Antibody mutations at the surface of a winged helix protein

The target was a winged helix DNA-binding domain-containing protein, with the sequence: MSEDGFDLIIHAPNRLKICALLDSVERAEFGVVQERLGVSASVLSKHVGVLMDAGYVRQDKAVRDTRQRVWLLLTSAGREAYRGHVAALHEIVAQASEPAVGGGDA

The starting antibody Fv, numbered sequentially along each chain, was: VH: EVQLVQSGAEVKKPGASVKVSCKASGYNFALGVVHWVRQAPGQGLEWIGYIAGLTGRTTYRRKFQGRVTMTADTSTSTVYMELSSLRSEDTAVYYCARIDHNLGYLAYWGQGTLVTVSS VL: DVQVTQSPSSLSASVGDRVTITCRSSQSSDNGFAWLYFSWYLHKPGKAPQLLIYEASSRLSGVPDRFSGSGSGTDFTLTISSLQPEDFATYYCQQDDDNRLTFGQGTKVEIK

Co-folded model of the target and the binder:
Amino acid sequence: MSEDGFDLIIHAPNRLKICALLDSVERAEFGVVQERLGVSASVLSKHVGVLMDAGYVRQDKAVRDTRQRVWLLLTSAGREAYRGHVAALHEIVAQASEPAVGGGDA
Amino acid sequence: EVQLVQSGAEVKKPGASVKVSCKASGYNFALGVVHWVRQAPGQGLEWIGYIAGLTGRTTYRRKFQGRVTMTADTSTSTVYMELSSLRSEDTAVYYCARIDHNLGYLAYWGQGTLVTVSS
Amino acid sequence: DVQVTQSPSSLSASVGDRVTITCRSSQSSDNGFAWLYFSWYLHKPGKAPQLLIYEASSRLSGVPDRFSGSGSGTDFTLTISSLQPEDFATYYCQQDDDNRLTFGQGTKVEIK
Repeated sequence: MSEDGFDLIIHAPNRLKICALLDSVERAEFGVVQERLGVSASVLSKHVGVLMDAGYVRQDKAVRDTRQRVWLLLTSAGREAYRGHVAALHEIVAQASEPAVGGGDA
Repeated sequence: EVQLVQSGAEVKKPGASVKVSCKASGYNFALGVVHWVRQAPGQGLEWIGYIAGLTGRTTYRRKFQGRVTMTADTSTSTVYMELSSLRSEDTAVYYCARIDHNLGYLAYWGQGTLVTVSS
Repeated sequence: DVQVTQSPSSLSASVGDRVTITCRSSQSSDNGFAWLYFSWYLHKPGKAPQLLIYEASSRLSGVPDRFSGSGSGTDFTLTISSLQPEDFATYYCQQDDDNRLTFGQGTKVEIK
């Protein structure tokens, strides 16, 4: 059992980056997310699919300049889960930063 | 292709509970987000809530809060919707429906489960 | 909670007629963006609902092009340009706000 808030779905490098990016905006175009992550469209689609199956991410298709564009957004559940995961990570790091009791032995 | 198969019709007395199952297949057995919708005789479609099968996270329409419980069994790719303290107005056809990843909308529906509540 | 008002509640029409069904949401297109999702479903007795239109105007693959959807913000429309015998059914709009779904009350399209 992981810590409260620690989320194994989000805790993958690409999925964590996707959530971090989407938490900072209302939504982002698929291509922008792809560029920021530096991954192929198929790799992004795979991770987005996992996040959508978890209920954390949605796709929205909207017309811009007469072309259909794919947008990604965090759901309320996804934003809550991402922020809870970040809090759990901070707790782990804070525990490691506590004054050492026996950390000088080797 | 996603296929959703629901449990059979049920007849219940007022005050009882009913548990309807919805088994998903045809897409690596991942459940995804599954919504429950009902239709009472002569009425329109009414959303009950959803469950994210992978996480067990649920959201219920306020009207049903406290009477509905949704659960998921990932080993069998099945979600369940249990409605308690049944009343005659709960008589309806209950549907499960799943979001298509590519569409983002309820593209896949179960066949429906008739629940009849009568004395 | 979001409320969706669909009109008319019912209508009578003949094969070949143009049919227009409208939905109005109590909540505007969210946050100033068109990410509030609207979809349209067809429902016949004894069958599960069938998705026709998603994201307000996108036709599901296999849906005849006589079905079209339009709208944004709070006002959405389904149009059937030339009604066919198989189109006599009840139609529902549906708004999705952060995975919370609200259906319009339905429009029953009956043969005249």

All structures and binding outcomes described here were predicted by computation, and none was measured in an assay.

The first design, heavy-chain Arg57→Asn/light-chain Asn99→Glu, ranked far lower than the start, which remained the current lead. Arg57, in CDR-H2, had rested against target Tyr56 and Ala81, while Asn99, in CDR-L3, had hydrogen-bonded to target Arg58. Asparagine lacks the reach of arginine, and glutamate replaces a neutral amide with a longer, charged group. The variant could not be placed reliably on the target, however, and neither mutation could be blamed individually.

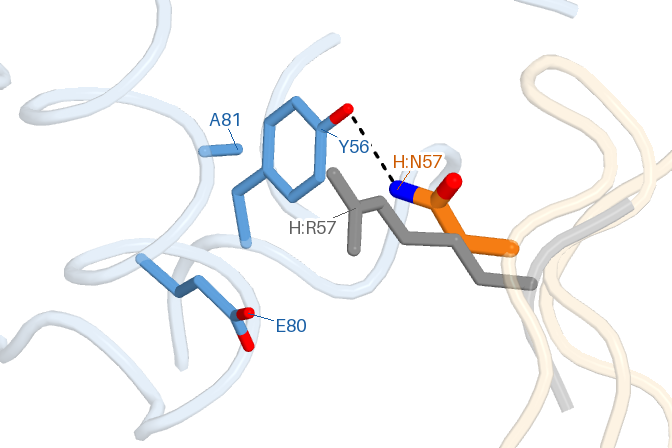
Heavy-chain Arg57→Asn with target Tyr56, Glu80 and Ala81, showing the old side chain in gray, the new one in orange and the target residues in blue. Here and below, any dashes link polar atoms that lie close in one sampled model; the text counts only contacts that most of the models share.

Light-chain Asp96→Trp/Asn99→Tyr also ranked far lower. Both CDR-L3 residues had engaged target Arg58, the aspartate through a salt bridge and the asparagine through a hydrogen bond. No dependable binding geometry emerged with aromatic rings in their place. The pair probably deprived the arginine of its compact polar partners while adding bulk that was hard to accommodate.

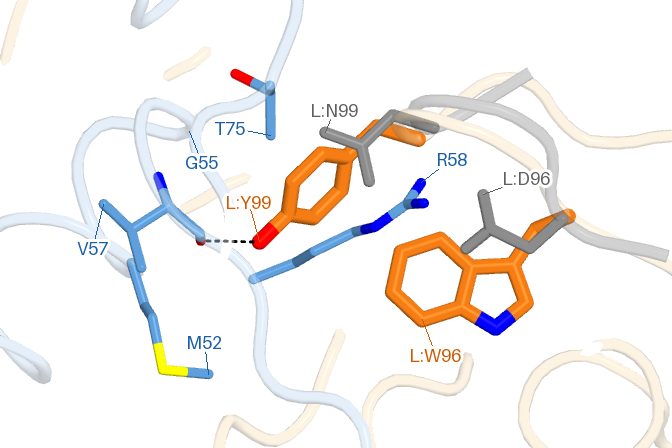
Light-chain Asp96→Trp/Asn99→Tyr with target Met52, Gly55, Val57, Arg58 and Thr75.

With heavy-chain His101→Ser/light-chain Trp35→Asp, the ranking was about the same, and the current lead stood. His101, in CDR-H3, had lain against target Met52 and hydrogen-bonded to target Asp53. Serine gave up the packing but kept the bond, suggesting that a small polar group could do much of the work. Light-chain position 35, in CDR-L1, made no lasting contact as either residue.

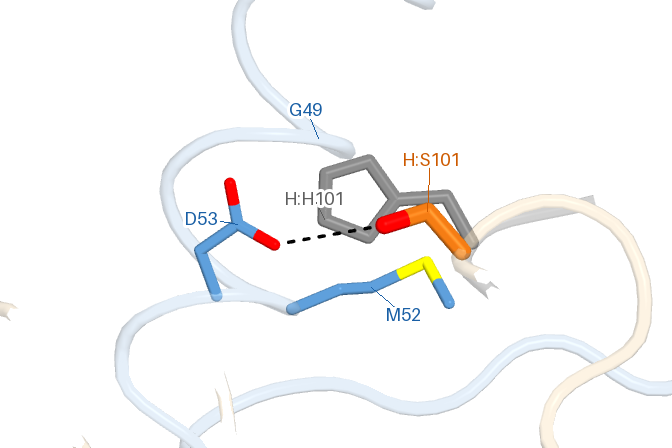
Heavy-chain His101→Ser with target Gly49, Met52 and Asp53.

Heavy-chain Thr55→Lys ranked about level with the current lead and was not retained. The CDR-H2 threonine had only grazed target Ile9, Ala54 and Tyr56. The longer lysine lay along target Asp4 and donated hydrogen bonds to the backbone of target Asp4 and Phe6. The antibody shifted, and heavy-chain Leu54 met target Leu8. The cost of ordering a flexible side chain against the target's N-terminal segment may have offset these gains.

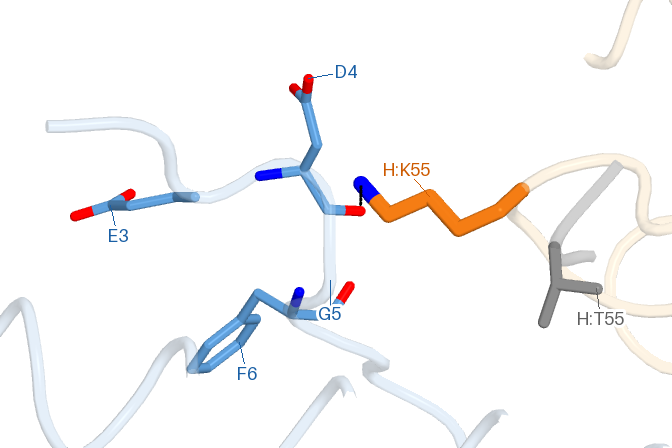
Heavy-chain Thr55→Lys with target Glu3, Asp4, Gly5 and Phe6, the old binder superimposed on the new pose.

Heavy-chain Gly32→Arg left the ranking essentially unchanged and was set aside. Where the CDR-H1 glycine had scarcely reached target Asp53, arginine packed against it and formed a salt bridge. In the shifted complex, heavy-chain Leu54 touched target Leu8 and light-chain Asn99 bonded to the backbone of target Gly55. However, heavy-chain Arg98 lost its own bridge to Asp53, and heavy-chain His101 and light-chain Tyr37 lost their packing against target Met52 and Asp60, respectively. One set of interactions had apparently been traded for another.

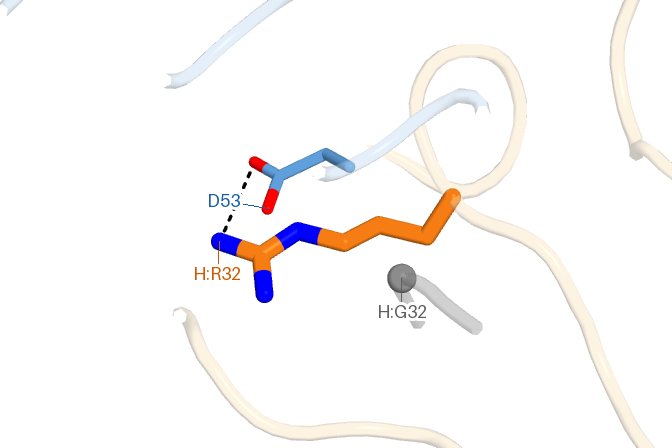
Heavy-chain Gly32→Arg with target Asp53.

Heavy-chain Ala52→Leu ranked far higher and became the current lead. Alanine at this CDR-H2 position had made only glancing contact with target Ala54, whereas leucine extended far enough to pack against target Tyr56. A branched hydrocarbon can shield an aromatic ring from water without burying any polar group of its own, which was the likely source of the gain.

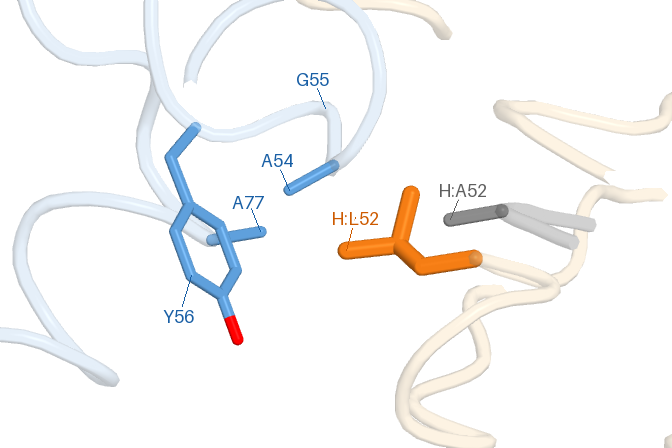
Heavy-chain Ala52→Leu with target Ala54, Gly55, Tyr56 and Ala77.

On that background, heavy-chain Arg57→Val/Gly104→Trp ranked lower. In the current lead, Arg57 packed against target Met1 and Ala81, formed a salt bridge with target Asp7 and hydrogen-bonded to target Tyr56. The short, nonpolar valine kept none of these contacts. Trp104, in CDR-H3, settled against target Arg58 and Thr75, where glycine had hardly reached Arg58. The loss at position 57 may have outweighed this new packing, although the two effects were not separated.

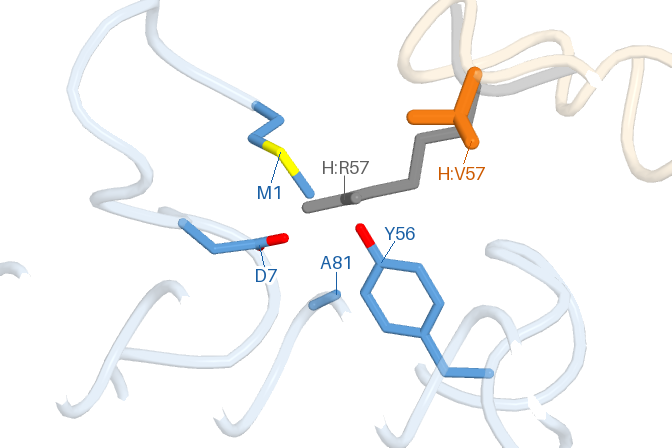
Heavy-chain Arg57→Val with target Met1, Asp7, Tyr56 and Ala81.

The design carrying heavy-chain Leu52→Glu ranked far lower than the current lead. Packing against target Tyr56 disappeared, and glutamate merely brushed target Ala54. The antibody also moved, with heavy-chain Leu54 losing its hold on Ala54. Since glutamate is roughly as large as leucine, the three residues tried at position 52 suggested a need for hydrophobic character as well as reach.

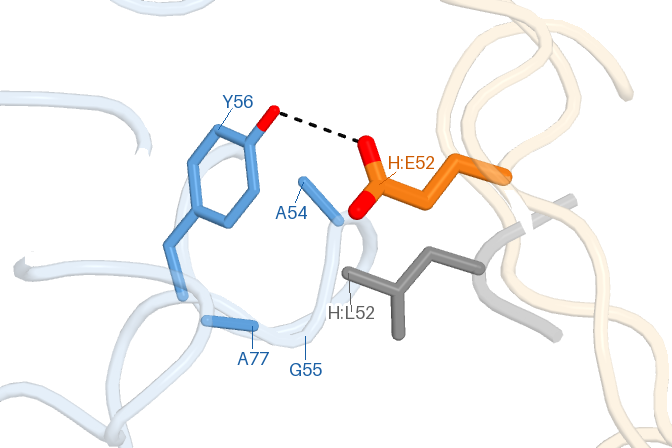
Heavy-chain Leu52→Glu with target Ala54, Gly55, Tyr56 and Ala77.

Heavy-chain Arg98→Gln made no appreciable difference to the ranking and was not kept. This CDR-H3 arginine had paired with target Asp53 in the starting complex, but it had no persistent contact in the current lead, and neither did glutamine. Its charge therefore seemed dispensable. Elsewhere, heavy-chain Leu54 gained packing against Asp53, while heavy-chain Arg57 lost its salt bridge to target Asp7 and its hydrogen bond to target Tyr56.

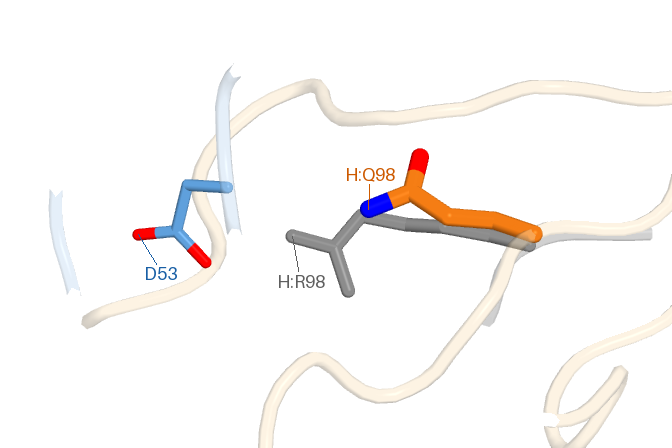
Heavy-chain Arg98→Gln with target Asp53.

Light-chain Gly32→Glu ranked higher and was carried forward. The CDR-L1 glycine had no regular partner on the target, and glutamate only skimmed Ala62, on a target strand. So slight a contact did not explain the improvement. Attraction to the nearby target Lys61 and Arg64 was one possibility, and a stiffer loop after the removal of glycine was another.

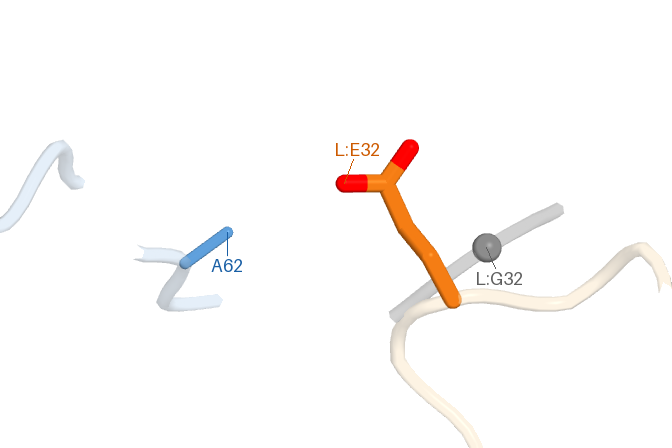
Light-chain Gly32→Glu with target Ala62.

Heavy-chain Val33→Tyr/light-chain Asp98→Gln ranked far lower than the current lead. Val33, in CDR-H1, had lightly touched target Asp53 and Gly55. Asp98, in CDR-L3, had nestled against target Ser76 and hydrogen-bonded to both its backbone and its side chain. The variant gave no trustworthy model of the complex, so crowding by the tyrosine and disruption of the serine contacts both remained plausible causes.

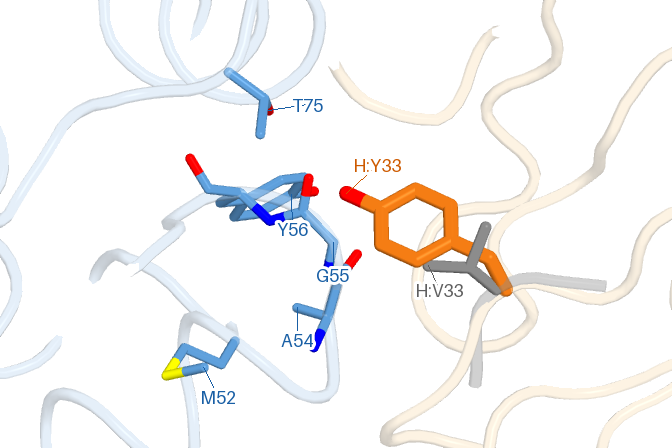
Heavy-chain Val33→Tyr with target Met52, Ala54, Gly55, Tyr56 and Thr75, the variant superimposed on the earlier design's pose.

Heavy-chain Leu31→Tyr/Tyr105→Ala ranked higher, and both mutations entered the current lead. Leu31, in CDR-H1, had made marginal contact with target Asp53. Tyrosine instead packed against target Ile9 and Val50, nonpolar side chains well suited to a broad ring, and its backbone hydrogen-bonded to that of target Ala54. Position 105, in CDR-H3, had no stable contact before or after. The visible gains lay at position 31, but an indirect contribution from Ala105 could not be excluded.

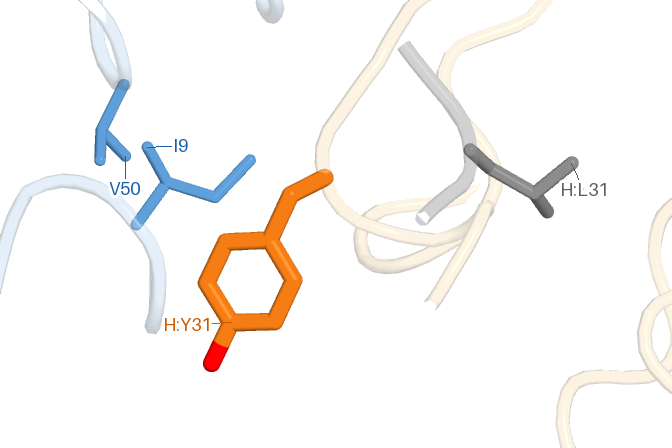
Heavy-chain Leu31→Tyr with target Ile9 and Val50, the old binder superimposed on the new pose.

After light-chain Phe33→Ile, the design ranked about the same, leaving the current lead in place. The CDR-L1 phenylalanine had spread across target Arg27, Asp60, Lys61 and Trp71, of which isoleucine retained only Asp60. Light-chain Tyr37 also lost its hydrogen bond to that aspartate. In possible compensation, light-chain Asp30 formed a salt bridge with target Arg27, and light-chain Asn99 packed against target Gly55.

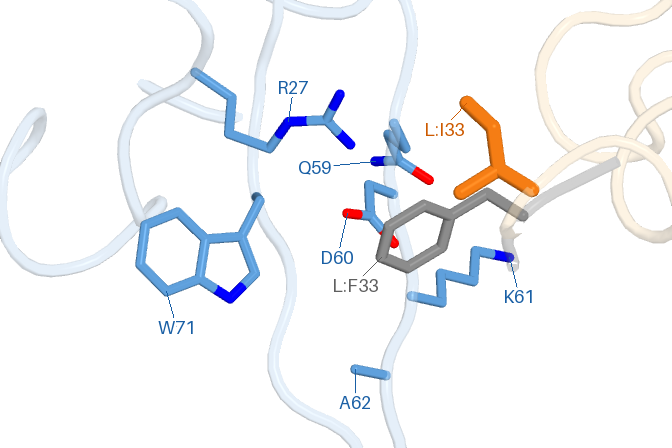
Light-chain Phe33→Ile with target Arg27, Gln59, Asp60, Lys61, Ala62 and Trp71.

Light-chain Asp98→Lys ranked far lower. Both hydrogen bonds and the packing at target Ser76 vanished, leaving lysine in faint contact with target Arg58. A salt bridge that light-chain Glu32 made with target Arg64 in the current lead was lost as well. Ser76 lay at the start of a helix, where a carboxylate can accept hydrogen bonds from an exposed backbone amide and the serine hydroxyl. A lysine side chain can accept neither, and its charge was probably unwelcome beside Arg58.

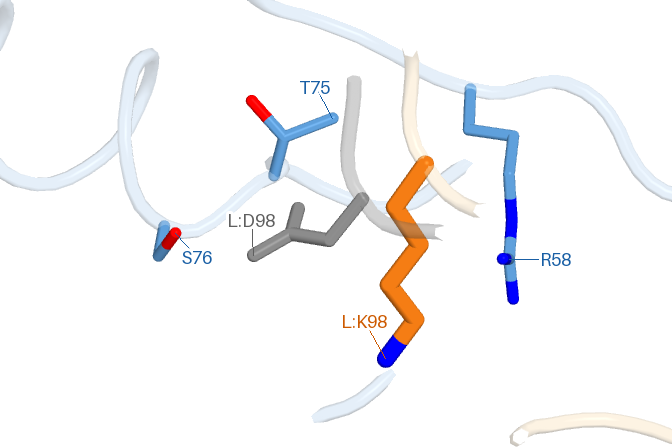
Light-chain Asp98→Lys with target Arg58, Thr75 and Ser76.

The CDR-H2 pair heavy-chain Tyr50→Phe/Thr55→Tyr ranked lower. Position 50 lost its slight contact with target Ala77. Tyr55 made far more contact than threonine had, lying against target Met1, Asp7, Leu8 and Ile9 and bonding to the Leu8 backbone, while heavy-chain Arg57 regained its polar links to target Asp7 and Tyr56. Yet heavy-chain Val33 lost its backbone hydrogen bond to target Asp53 and its packing against target Ala54, and heavy-chain Leu52 parted from target Ile9. Peripheral contacts seemed to have come at the expense of more central ones.

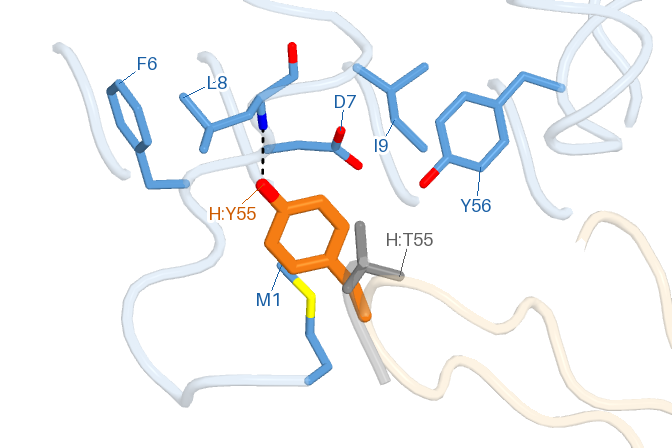
Heavy-chain Thr55→Tyr with target Met1, Phe6, Asp7, Leu8, Ile9 and Tyr56.

Heavy-chain Arg98→Glu/His101→Arg likewise ranked lower than the current lead. Position 98 had no sustained contact as either residue. Arg101 preserved the histidine's packing against target Gly49, Met52 and Asp53 and turned the hydrogen bond to Asp53 into a salt bridge. Heavy-chain Leu54 and Arg57 gained packing against target Ala54 and Tyr56, respectively. However, heavy-chain Tyr31 and Val33 lost their backbone bonds to the target, and Tyr31 left target Ile9. Whichever mutation was responsible, the new ion pair apparently did not repay the disturbance of CDR-H1.

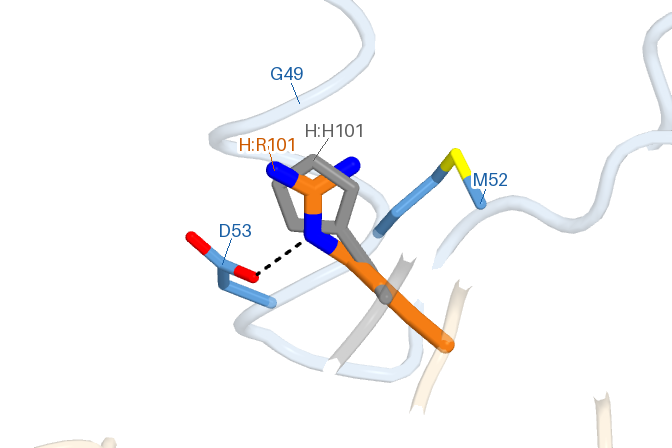
Heavy-chain His101→Arg with target Gly49, Met52 and Asp53.

Heavy-chain Tyr31→Phe ranked lower. Although only a hydroxyl was removed, the residue lost its packing against target Ile9 and Val50 and its backbone bond to target Ala54, and just brushed target Asp53. Heavy-chain Val33 lost its grip on target Asp53 and Ala54, as did heavy-chain Leu52 on Ile9, while heavy-chain Thr55 gained a hydrogen bond to target Tyr56. The hydroxyl had no identified bonding partner on the target, so it may have influenced how the loop was seated.

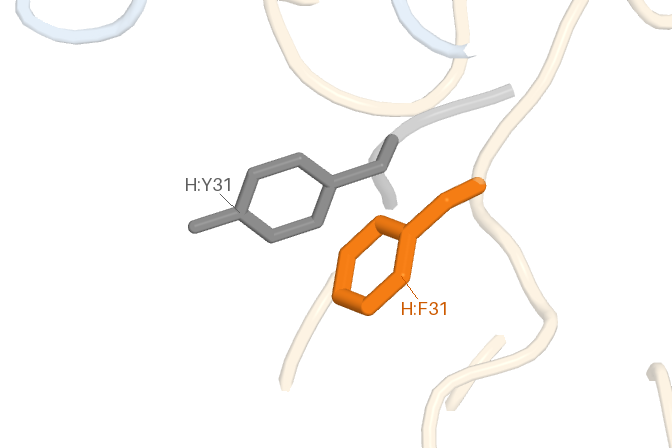
Heavy-chain Tyr31→Phe, the old binder superimposed on the new pose, with no target residue near enough to be drawn.

Heavy-chain Tyr31→Phe/Gly32→Ser ranked about level with the current lead and did not replace it. Here phenylalanine reproduced the tyrosine's packing against target Ile9 and Val50 and its backbone bond to target Ala54. Serine, like glycine, made only slight contact with target Asp53 and Ala54. Comparison with the preceding design suggested that serine compensated indirectly, perhaps by restricting the loop, and that the tyrosine hydroxyl was unnecessary once the ring was held in place.

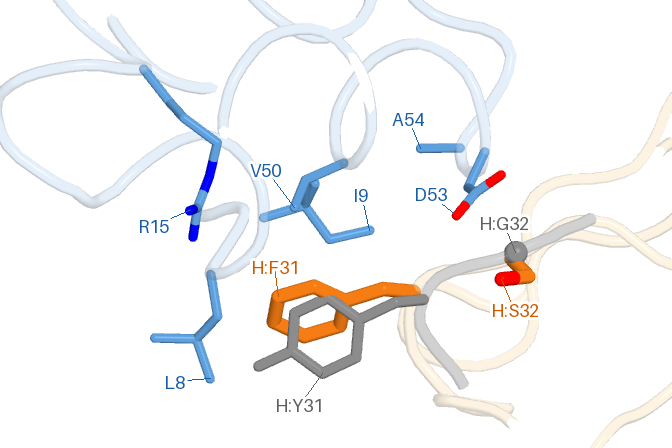
Heavy-chain Tyr31→Phe/Gly32→Ser with target Leu8, Ile9, Arg15, Val50, Asp53 and Ala54.

The best design overall combined heavy-chain Leu31→Tyr/Ala52→Leu/Tyr105→Ala with light-chain Gly32→Glu. It ranked far higher than the start, and its interface was predicted with confidence.

Its sequence was: VH: EVQLVQSGAEVKKPGASVKVSCKASGYNFAYGVVHWVRQAPGQGLEWIGYILGLTGRTTYRRKFQGRVTMTADTSTSTVYMELSSLRSEDTAVYYCARIDHNLGALAYWGQGTLVTVSS VL: DVQVTQSPSSLSASVGDRVTITCRSSQSSDNEFAWLYFSWYLHKPGKAPQLLIYEASSRLSGVPDRFSGSGSGTDFTLTISSLQPEDFATYYCQQDDDNRLTFGQGTKVEIK

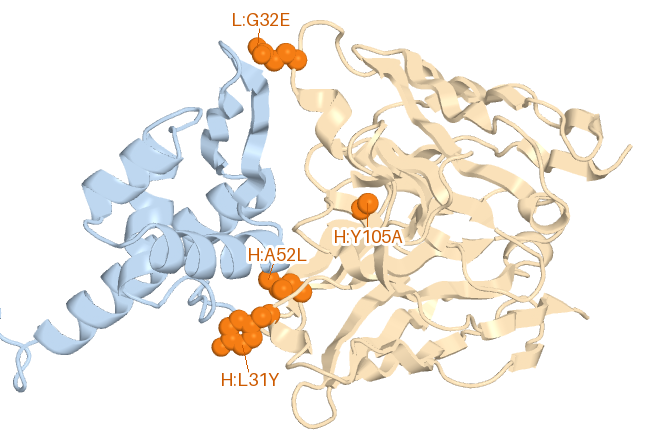
The whole final complex, with the target in pale blue, the binder in pale orange and the side chains that differed from the start as orange spheres.

On the heavy chain, the predictions favored hydrophobic cover for target Leu8, Ile9, Val50, Ala54 and Tyr56. Leucine at position 52 gave the largest single gain, with Leu54 packing nearby. Position 31 was best served by an aromatic ring, either tyrosine or a phenylalanine accompanied by Ser32, with the backbone of residues 31 and 33 bonded to target Ala54 and Asp53. Arg57, which finally paired with target Glu80 and lay against target Ala81, appeared worth keeping, though it was replaced only in double mutants. Position 101 tolerated either histidine or serine as a hydrogen-bonding partner for target Asp53.

On the light chain, the predictions favored acidic and polar side chains: Asp98 at target Ser76, Glu32 near target Arg64 and, on the evidence of paired mutations, Asp96 and Asn99 around target Arg58. Light-chain Phe33, Leu36, Tyr37 and Glu55 completed the contact with the target strand from Arg58 to Lys61, with isoleucine tolerated at position 33. The changes to avoid for predicted binding were an acidic or very small residue at heavy-chain position 52, a positive charge at light-chain position 98, and bulky rings together at light-chain positions 96 and 99. Extra contacts were also disfavored when they came with the loss of the backbone hydrogen bonds between CDR-H1 and the target helix.